Substitutions in a minibinder against an Hpt domain-containing protein

The target is an Hpt domain-containing protein from Pseudomonas aeruginosa.

Target sequence: MTPDQMRDASLLELFRLEAEAQTQVLNAGLMALERSPTQADQLEACMRAAHSLKGAARIVGLDAGVRVAHVMEDCLVEAQDGRQC

Starting binder: MRKRILLIFFAGGSEDELEEQLEAVREAKEQFKKRGADSDDVIELLDAMEEALEEVIAEKKAAKRRRRRR

Structure prediction before any mutation:
Amino acid sequence: MTPDQMRDASLLELFRLEAEAQTQVLNAGLMALERSPTQADQLEACMRAAHSLKGAARIVGLDAGVRVAHVMEDCLVEAQDGRQC
Amino acid sequence: MRKRILLIFFAGGSEDELEEQLEAVREAKEQFKKRGADSDDVIELLDAMEEALEEVIAEKKAAKRRRRRR
Repeated sequence: MTPDQMRDASLLELFRLEAEAQTQVLNAGLMALERSPTQADQLEACMRAAHSLKGAARIVGLDAGVRVAHVMEDCLVEAQDGRQC
Repeated sequence: MRKRILLIFFAGGSEDELEEQLEAVREAKEQFKKRGADSDDVIELLDAMEEALEEVIAEKKAAKRRRRRR
């Protein structure tokens, strides 16, 4: 394995760990928002997690992952603006 | 599962936007699995998003049909 291949594999492993951690944060926040959709602290926590996922996906070149994280960011921004229920 | 909040998130989108988002979710699942970047929690979230998008799109299509038939 070349040094570049070792670096790429290491970046993907770091992404997997970061994505799992941020997904757990996002899931917990979404579950809280299920009960009360206007919790500002939970919306902010979900936004930070979605933003981190977008950045991590961009670093490792997962273009579709970047698009999905952006979708989630947009939904959370709309929720922060008070557009839902 | 947090499906209700996801349905709320997507309910405001246009059918065209939602179909683009659904394609992005499906592509992300394939991309993550192909690159070995997937985990159970990540795939489960993508599955939940896919299901919510499919449900909202189907309801918008059904509602459109009901209006046209009246």

All structures and outcomes here are computed, not measured, with each sequence change judged from a predicted complex.

What does R2→L/I5→L/I8→V/D41→E do to the starting binder? Predicted affinity falls sharply. In the first helix, L2 cannot form the arginine's hydrogen bond to target N27, and L5 keeps target L30 but loses L33 and E34. In the third helix, E41 still holds a negative charge near target E20. Thinner packing by the first helix may be the main cost. The starting design remains the current lead.

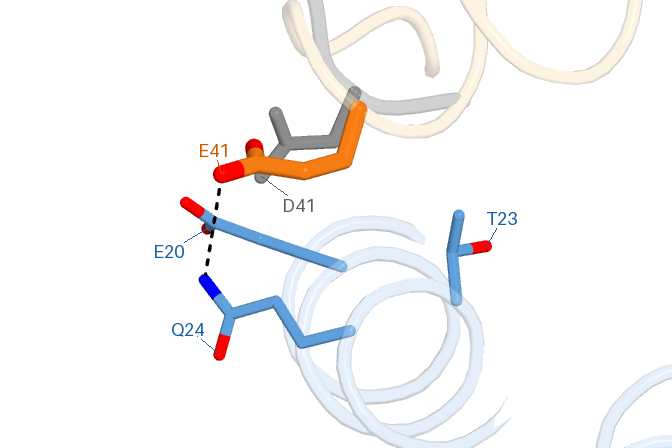
D41→E beside target E20, T23 and Q24, with the old side chain gray, the new one orange and target residues blue. In every panel, a dashed line is a polar contact in that particular model; the text follows the consensus of the predictions, so the two can differ.

How does I8→Y/Q21→R/A24→I compare? The modelled interface improves. Y8 lies against target P37 and Q84 and forms a backbone hydrogen bond with Q84, which isoleucine only grazed. In the second helix, R21 adds a hydrogen bond to the backbone of target C85, and I24 extends alanine's contact with target R67 to V68 and V71. The larger side chains seem to fill unused space, though their contributions cannot be separated. All three carry forward in the current lead.

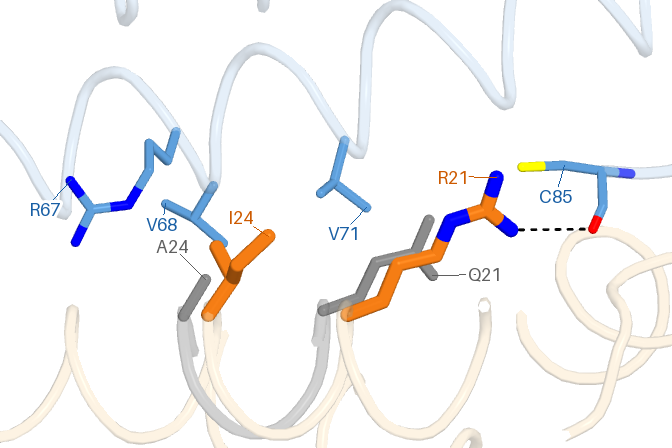
A24→I and Q21→R with target R67, V68, V71 and C85.

What follows from R21→K/Q31→W/S39→A? Predicted affinity is much lower. K21 preserves the arginine's contacts, and position 39 is marginal either way. W31 trades glutamine's hydrogen bonds to the backbone of target D63, A64 and G65 for contact with target L12 and F15. Binder F32 also loses target L62 and G65, suggesting that the bulky indole disturbs its neighbour.

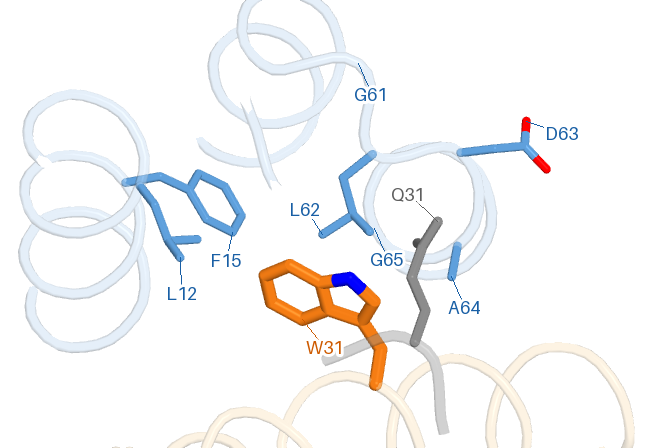
Q31→W among target L12, F15 and G61 through G65.

Does R2→H/Y8→N/E27→Y help or hurt? The modelled interface deteriorates. H2 retains the hydrogen bond to target N27, but the small N8 loses target P37 and Q84, and the first helix loses its backbone bonds to target C85. Uncharged Y27 cannot replace the salt bridge to target R67. Either loss could matter.

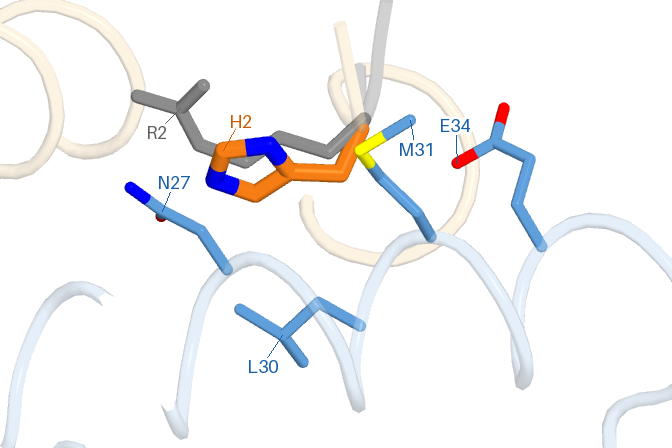
R2→H near target N27, L30, M31 and E34.

What happens with A11→S/Q31→E/D41→P? Predicted affinity rises, and this becomes the current lead. P41 removes a negative charge beside target E20, rests against E20, T23 and Q24, and makes a backbone hydrogen bond to target N27. Relief of charge repulsion is a plausible benefit. S11 makes no lasting contact, while E31 stays against target L62 and A64 but drops glutamine's backbone bonds, which therefore seem dispensable.

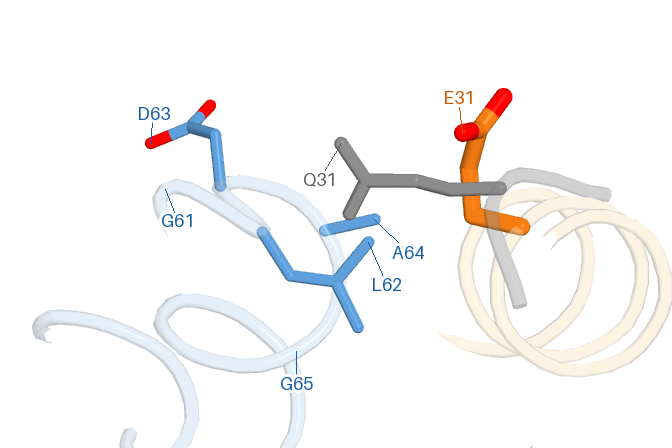
Q31→E beside target G61 through G65.

How does the binder respond to F10→A/E44→Y/M49→L? Predicted affinity drops steeply. A10 gives up the ring that covered target V71 and C75, and Y44 loses glutamate's hydrogen bond to target N27. L49 only brushes the patch of target V68, V71 and M72 that the longer methionine reached. Together they probably leave this hydrophobic surface poorly covered.

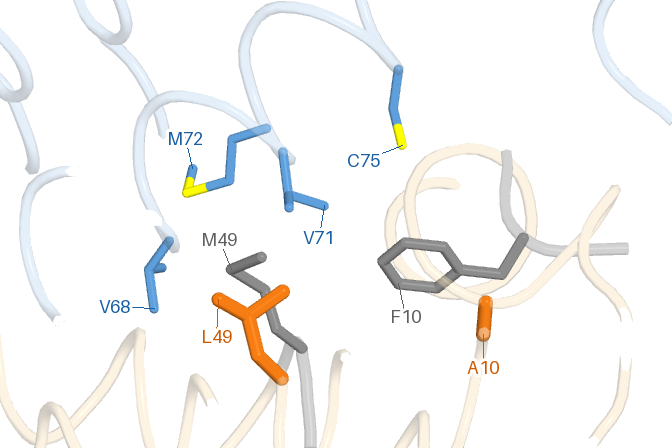
M49→L and F10→A with target V68, V71, M72 and C75.

What is the effect of R2→K/L6→M/P41→V? Predicted affinity is lower. K2 gains contact with target N27 and L30, but M6 loosens leucine's hold on L30. V41 keeps target E20 and T23 while losing Q24 and the backbone bond to N27. Binder R35 and G36 also lose their backbone bonds to target R16, so proline may help position the preceding loop.

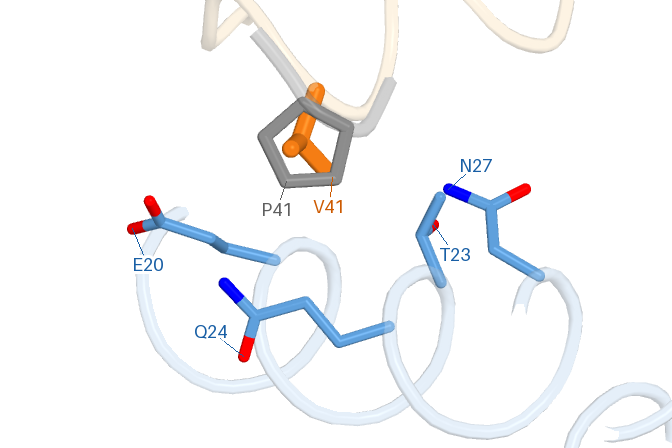
P41→V against target E20, T23, Q24 and N27.

Where does R4→N/E31→N/F32→W/L46→I lead? The modelled interface deteriorates badly. N4 still engages target E34, and N31 keeps target L62 and A64. The larger W32 loses target G65, while I46, branched closer to the backbone than leucine, draws away from target V68. The backbone bonds to target R16 vanish too. These hydrophobic sites may be sensitive to shape.

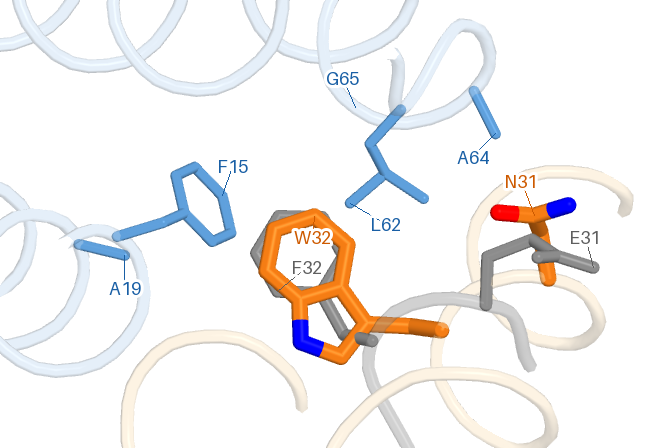
F32→W and E31→N with target F15, A19, L62, A64 and G65.

How does R4→Y/F10→M/L46→I fare? Predicted affinity is far lower. Y4 loses the backbone bond to target E34, M10 reaches target C75 but not V71, and I46 leaves target V68. Binder R21 gains a salt bridge to target E78, which apparently cannot offset the lost packing.

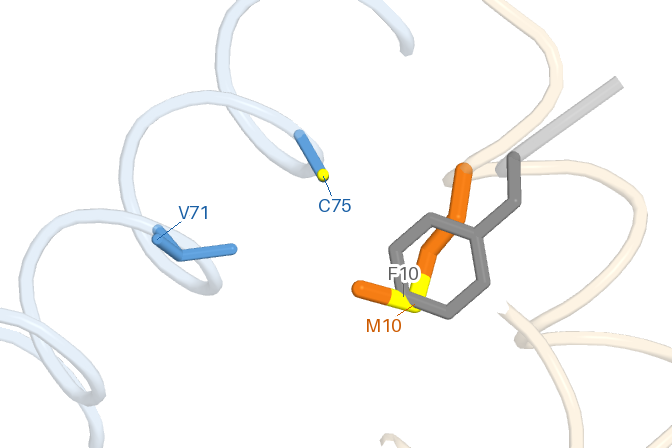
F10→M beside target V71 and C75.

What about L6→G/F10→L/E44→L? Predicted affinity falls heavily. G6 has no side chain to set against target L30, and glycine tends to destabilize helices. Nonpolar L44 cannot hydrogen-bond to target N27. L10, like methionine, touches target C75 but misses V71, suggesting that spanning both takes phenylalanine's broad ring.

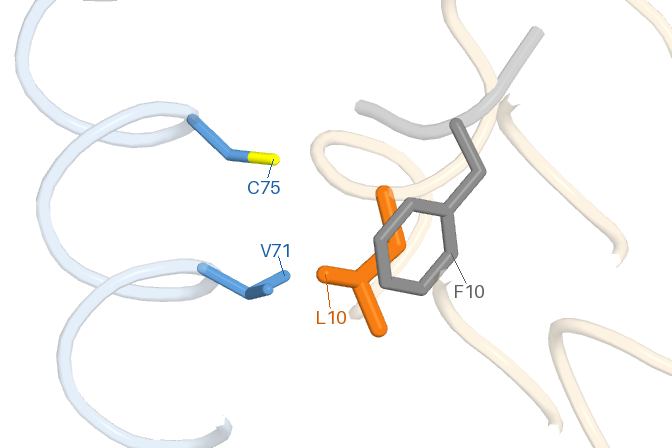
F10→L beside target V71 and C75.

What does K3→N/Y8→Q/E27→M/G36→T bring? The modelled interface deteriorates greatly. N3 gains a hydrogen bond to the backbone of target L30, but Q8 loses target Q84 and M27 forfeits the salt bridge to target R67. In the loop, T36 loses the backbone bond to target R16, perhaps because threonine cannot adopt glycine's conformation.

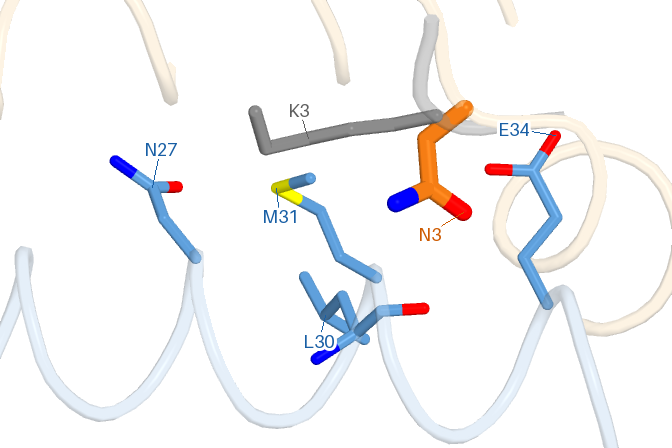
K3→N near target N27, L30, M31 and E34.

Which way does R4→K/R35→P/P41→Y move the prediction? Predicted affinity is much lower. K4 preserves the contacts with target E34. P35, however, loses target L12, L62 and the backbone bond to R16, and proline may distort the end of the second helix. Bulky Y41 keeps target E20 and Q24 but loses T23 and N27.

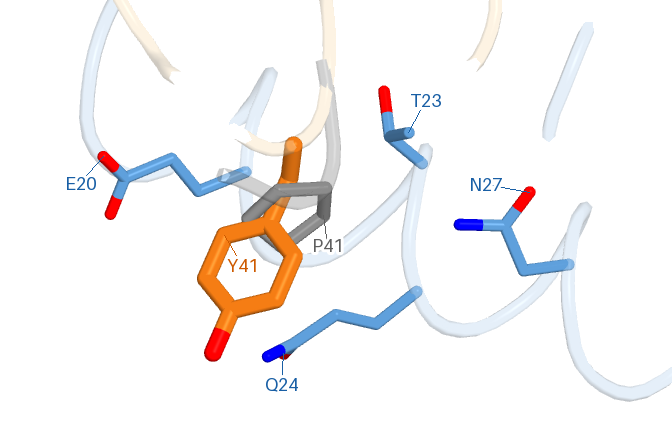
P41→Y against target E20, T23, Q24 and N27.

What comes of I24→A/F32→L/R35→S/V42→I? Predicted affinity falls a long way. A24 lets go of target V68 and V71, L32 keeps only target F15, and S35 only target L12. I42 shifts from target T23 toward E20, losing a backbone bond. Shrinking the second helix's side chains probably uncovers too much hydrophobic surface, especially target L62.

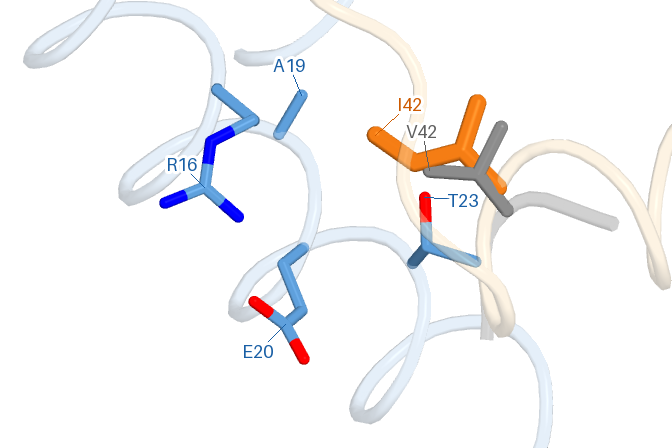
V42→I near target R16, A19, E20 and T23.

How does M1→S/R2→I/I43→G/A63→E perform? Predicted affinity is higher, and all four substitutions enter the current lead. S1 forms a backbone hydrogen bond with target E34. I2 nestles against target N27, L30 and M31, where arginine had become only a glancing contact. Binder L6 moves from target L30 to M72, and binder Y8 regains target P37. Positions 43 and 63 have no lasting target contact, so a better-seated first helix is the likeliest explanation.

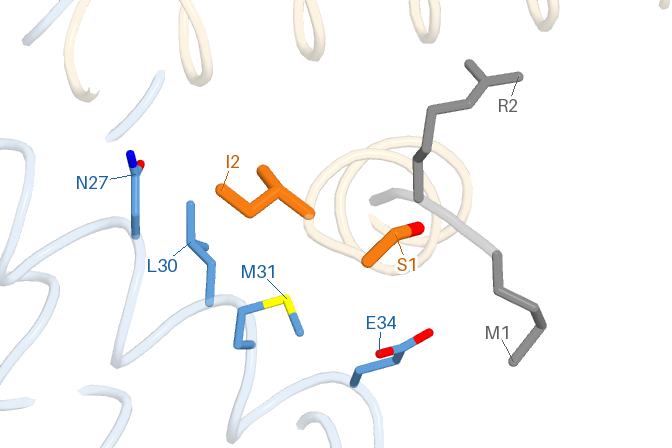
R2→I and M1→S with target N27, L30, M31 and E34, the old binder laid onto the new pose.

What does Y8→R/S11→V/A28→I change? The modelled interface deteriorates severely. The binder can no longer be placed reliably, so the new contacts are unknown. Y8 had rested on target P37 and Q84, and the small A28 on target A64 and V68. Losing the ring or crowding that close fit could be responsible.

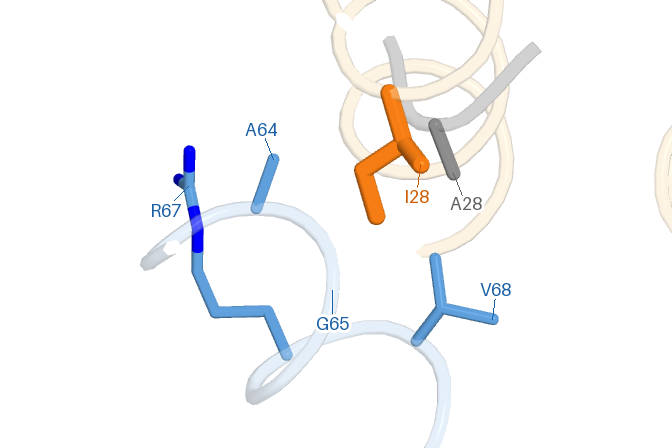
A28→I near target A64, G65, R67 and V68.

Is S11→E/R21→D/L45→I a gain or a loss? Predicted affinity falls. E11 makes no lasting contact, and I45 actually broadens leucine's contact with target T23 to include L26, L30 and M72. The short, acidic D21 keeps target V71 but loses C85, whose backbone both arginine and lysine reached. That loss may outweigh the added packing.

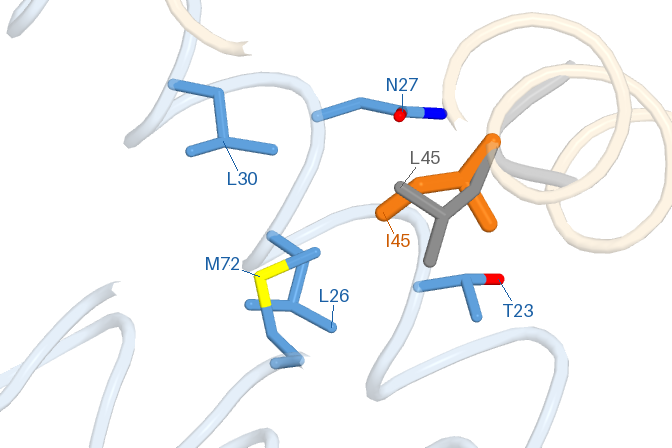
L45→I among target T23, L26, N27, L30 and M72.

What results from S1→F/L6→N/F32→Y? Predicted affinity is far lower. F1 exchanges the backbone bond to target E34 for contact with target M31, and polar N6 loses target M72. Y32 keeps target F15 but loses L62 and G65, possibly because its hydroxyl fits poorly there. As with tryptophan and leucine, the replacement covers less than phenylalanine.

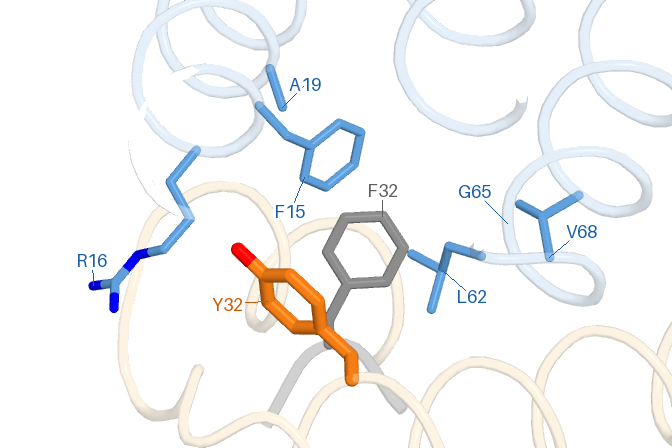
F32→Y with target F15, R16, A19, L62, G65 and V68.

How does I2→V/P41→Q/L45→M turn out? The modelled interface deteriorates. V2 keeps isoleucine's partners, and M45 adds target L26, N27 and L30. Q41 loses target T23 and the backbone bond to N27, while binder R35 loses target L12 and R16. As with valine and tyrosine at 41, bonding to target R16 suffers, again hinting that proline organizes this region.

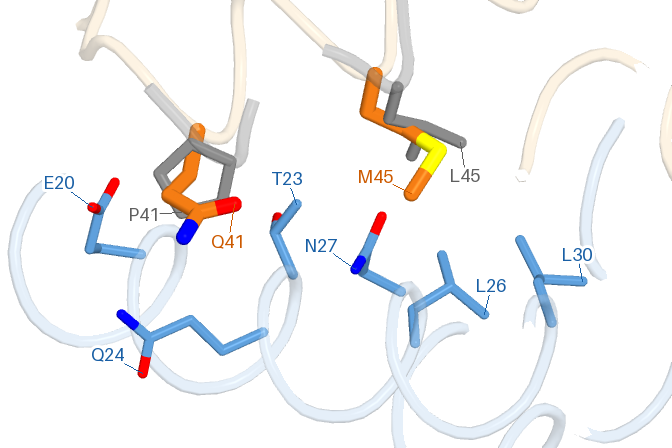
P41→Q and L45→M with target E20, T23, Q24, L26, N27 and L30.

The best design overall is the one produced by M1→S/R2→I/I43→G/A63→E, which also carries I8→Y/Q21→R/A24→I and A11→S/Q31→E/D41→P. Its modelled interface is confident, and its predicted affinity is far higher than at the start.

Final binder: SIKRILLYFFSGGSEDELEERLEIVREAKEEFKKRGADSDPVGELLDAMEEALEEVIAEKKAEKRRRRRR

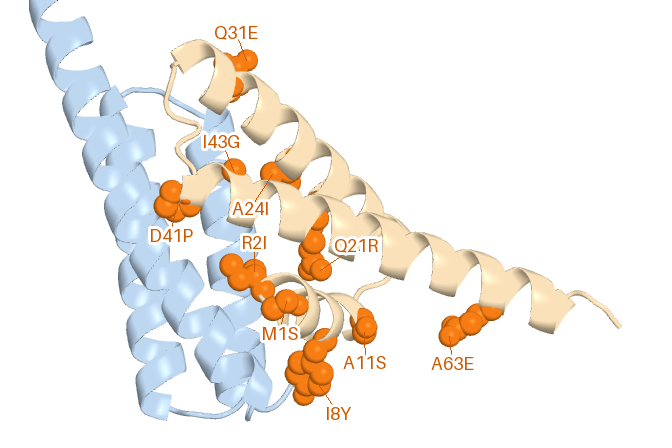
The final complex, with the target pale blue, the binder pale orange and side chains that differ from the start as orange spheres.

Every trial combines substitutions, so preferences at single positions remain inferences. The predictions favor broad, well-fitted hydrophobic coverage. In the binder's first helix, that means branched I2 and I5 around target L30, L6 against target M72, and aromatic rings at 8, 9 and 10 spanning target P37, Q84, V71, C75 and L76. Binder I24, a small A28, L46 and M49 surround target V68, while F32 fits between target F15, L62 and G65.

Around this core, the predictions favor a long basic side chain at binder position 21 for target C85, an acid at 27 for target R67, R35 and G36 near target R16, a hydrogen-bonding side chain at 44 for target N27, and proline at 41. They weigh against an acid beside target E20, a bulky ring at binder position 31, replacing the rings at 8, 10 or 32, and gaining contacts in one place at the expense of these anchors.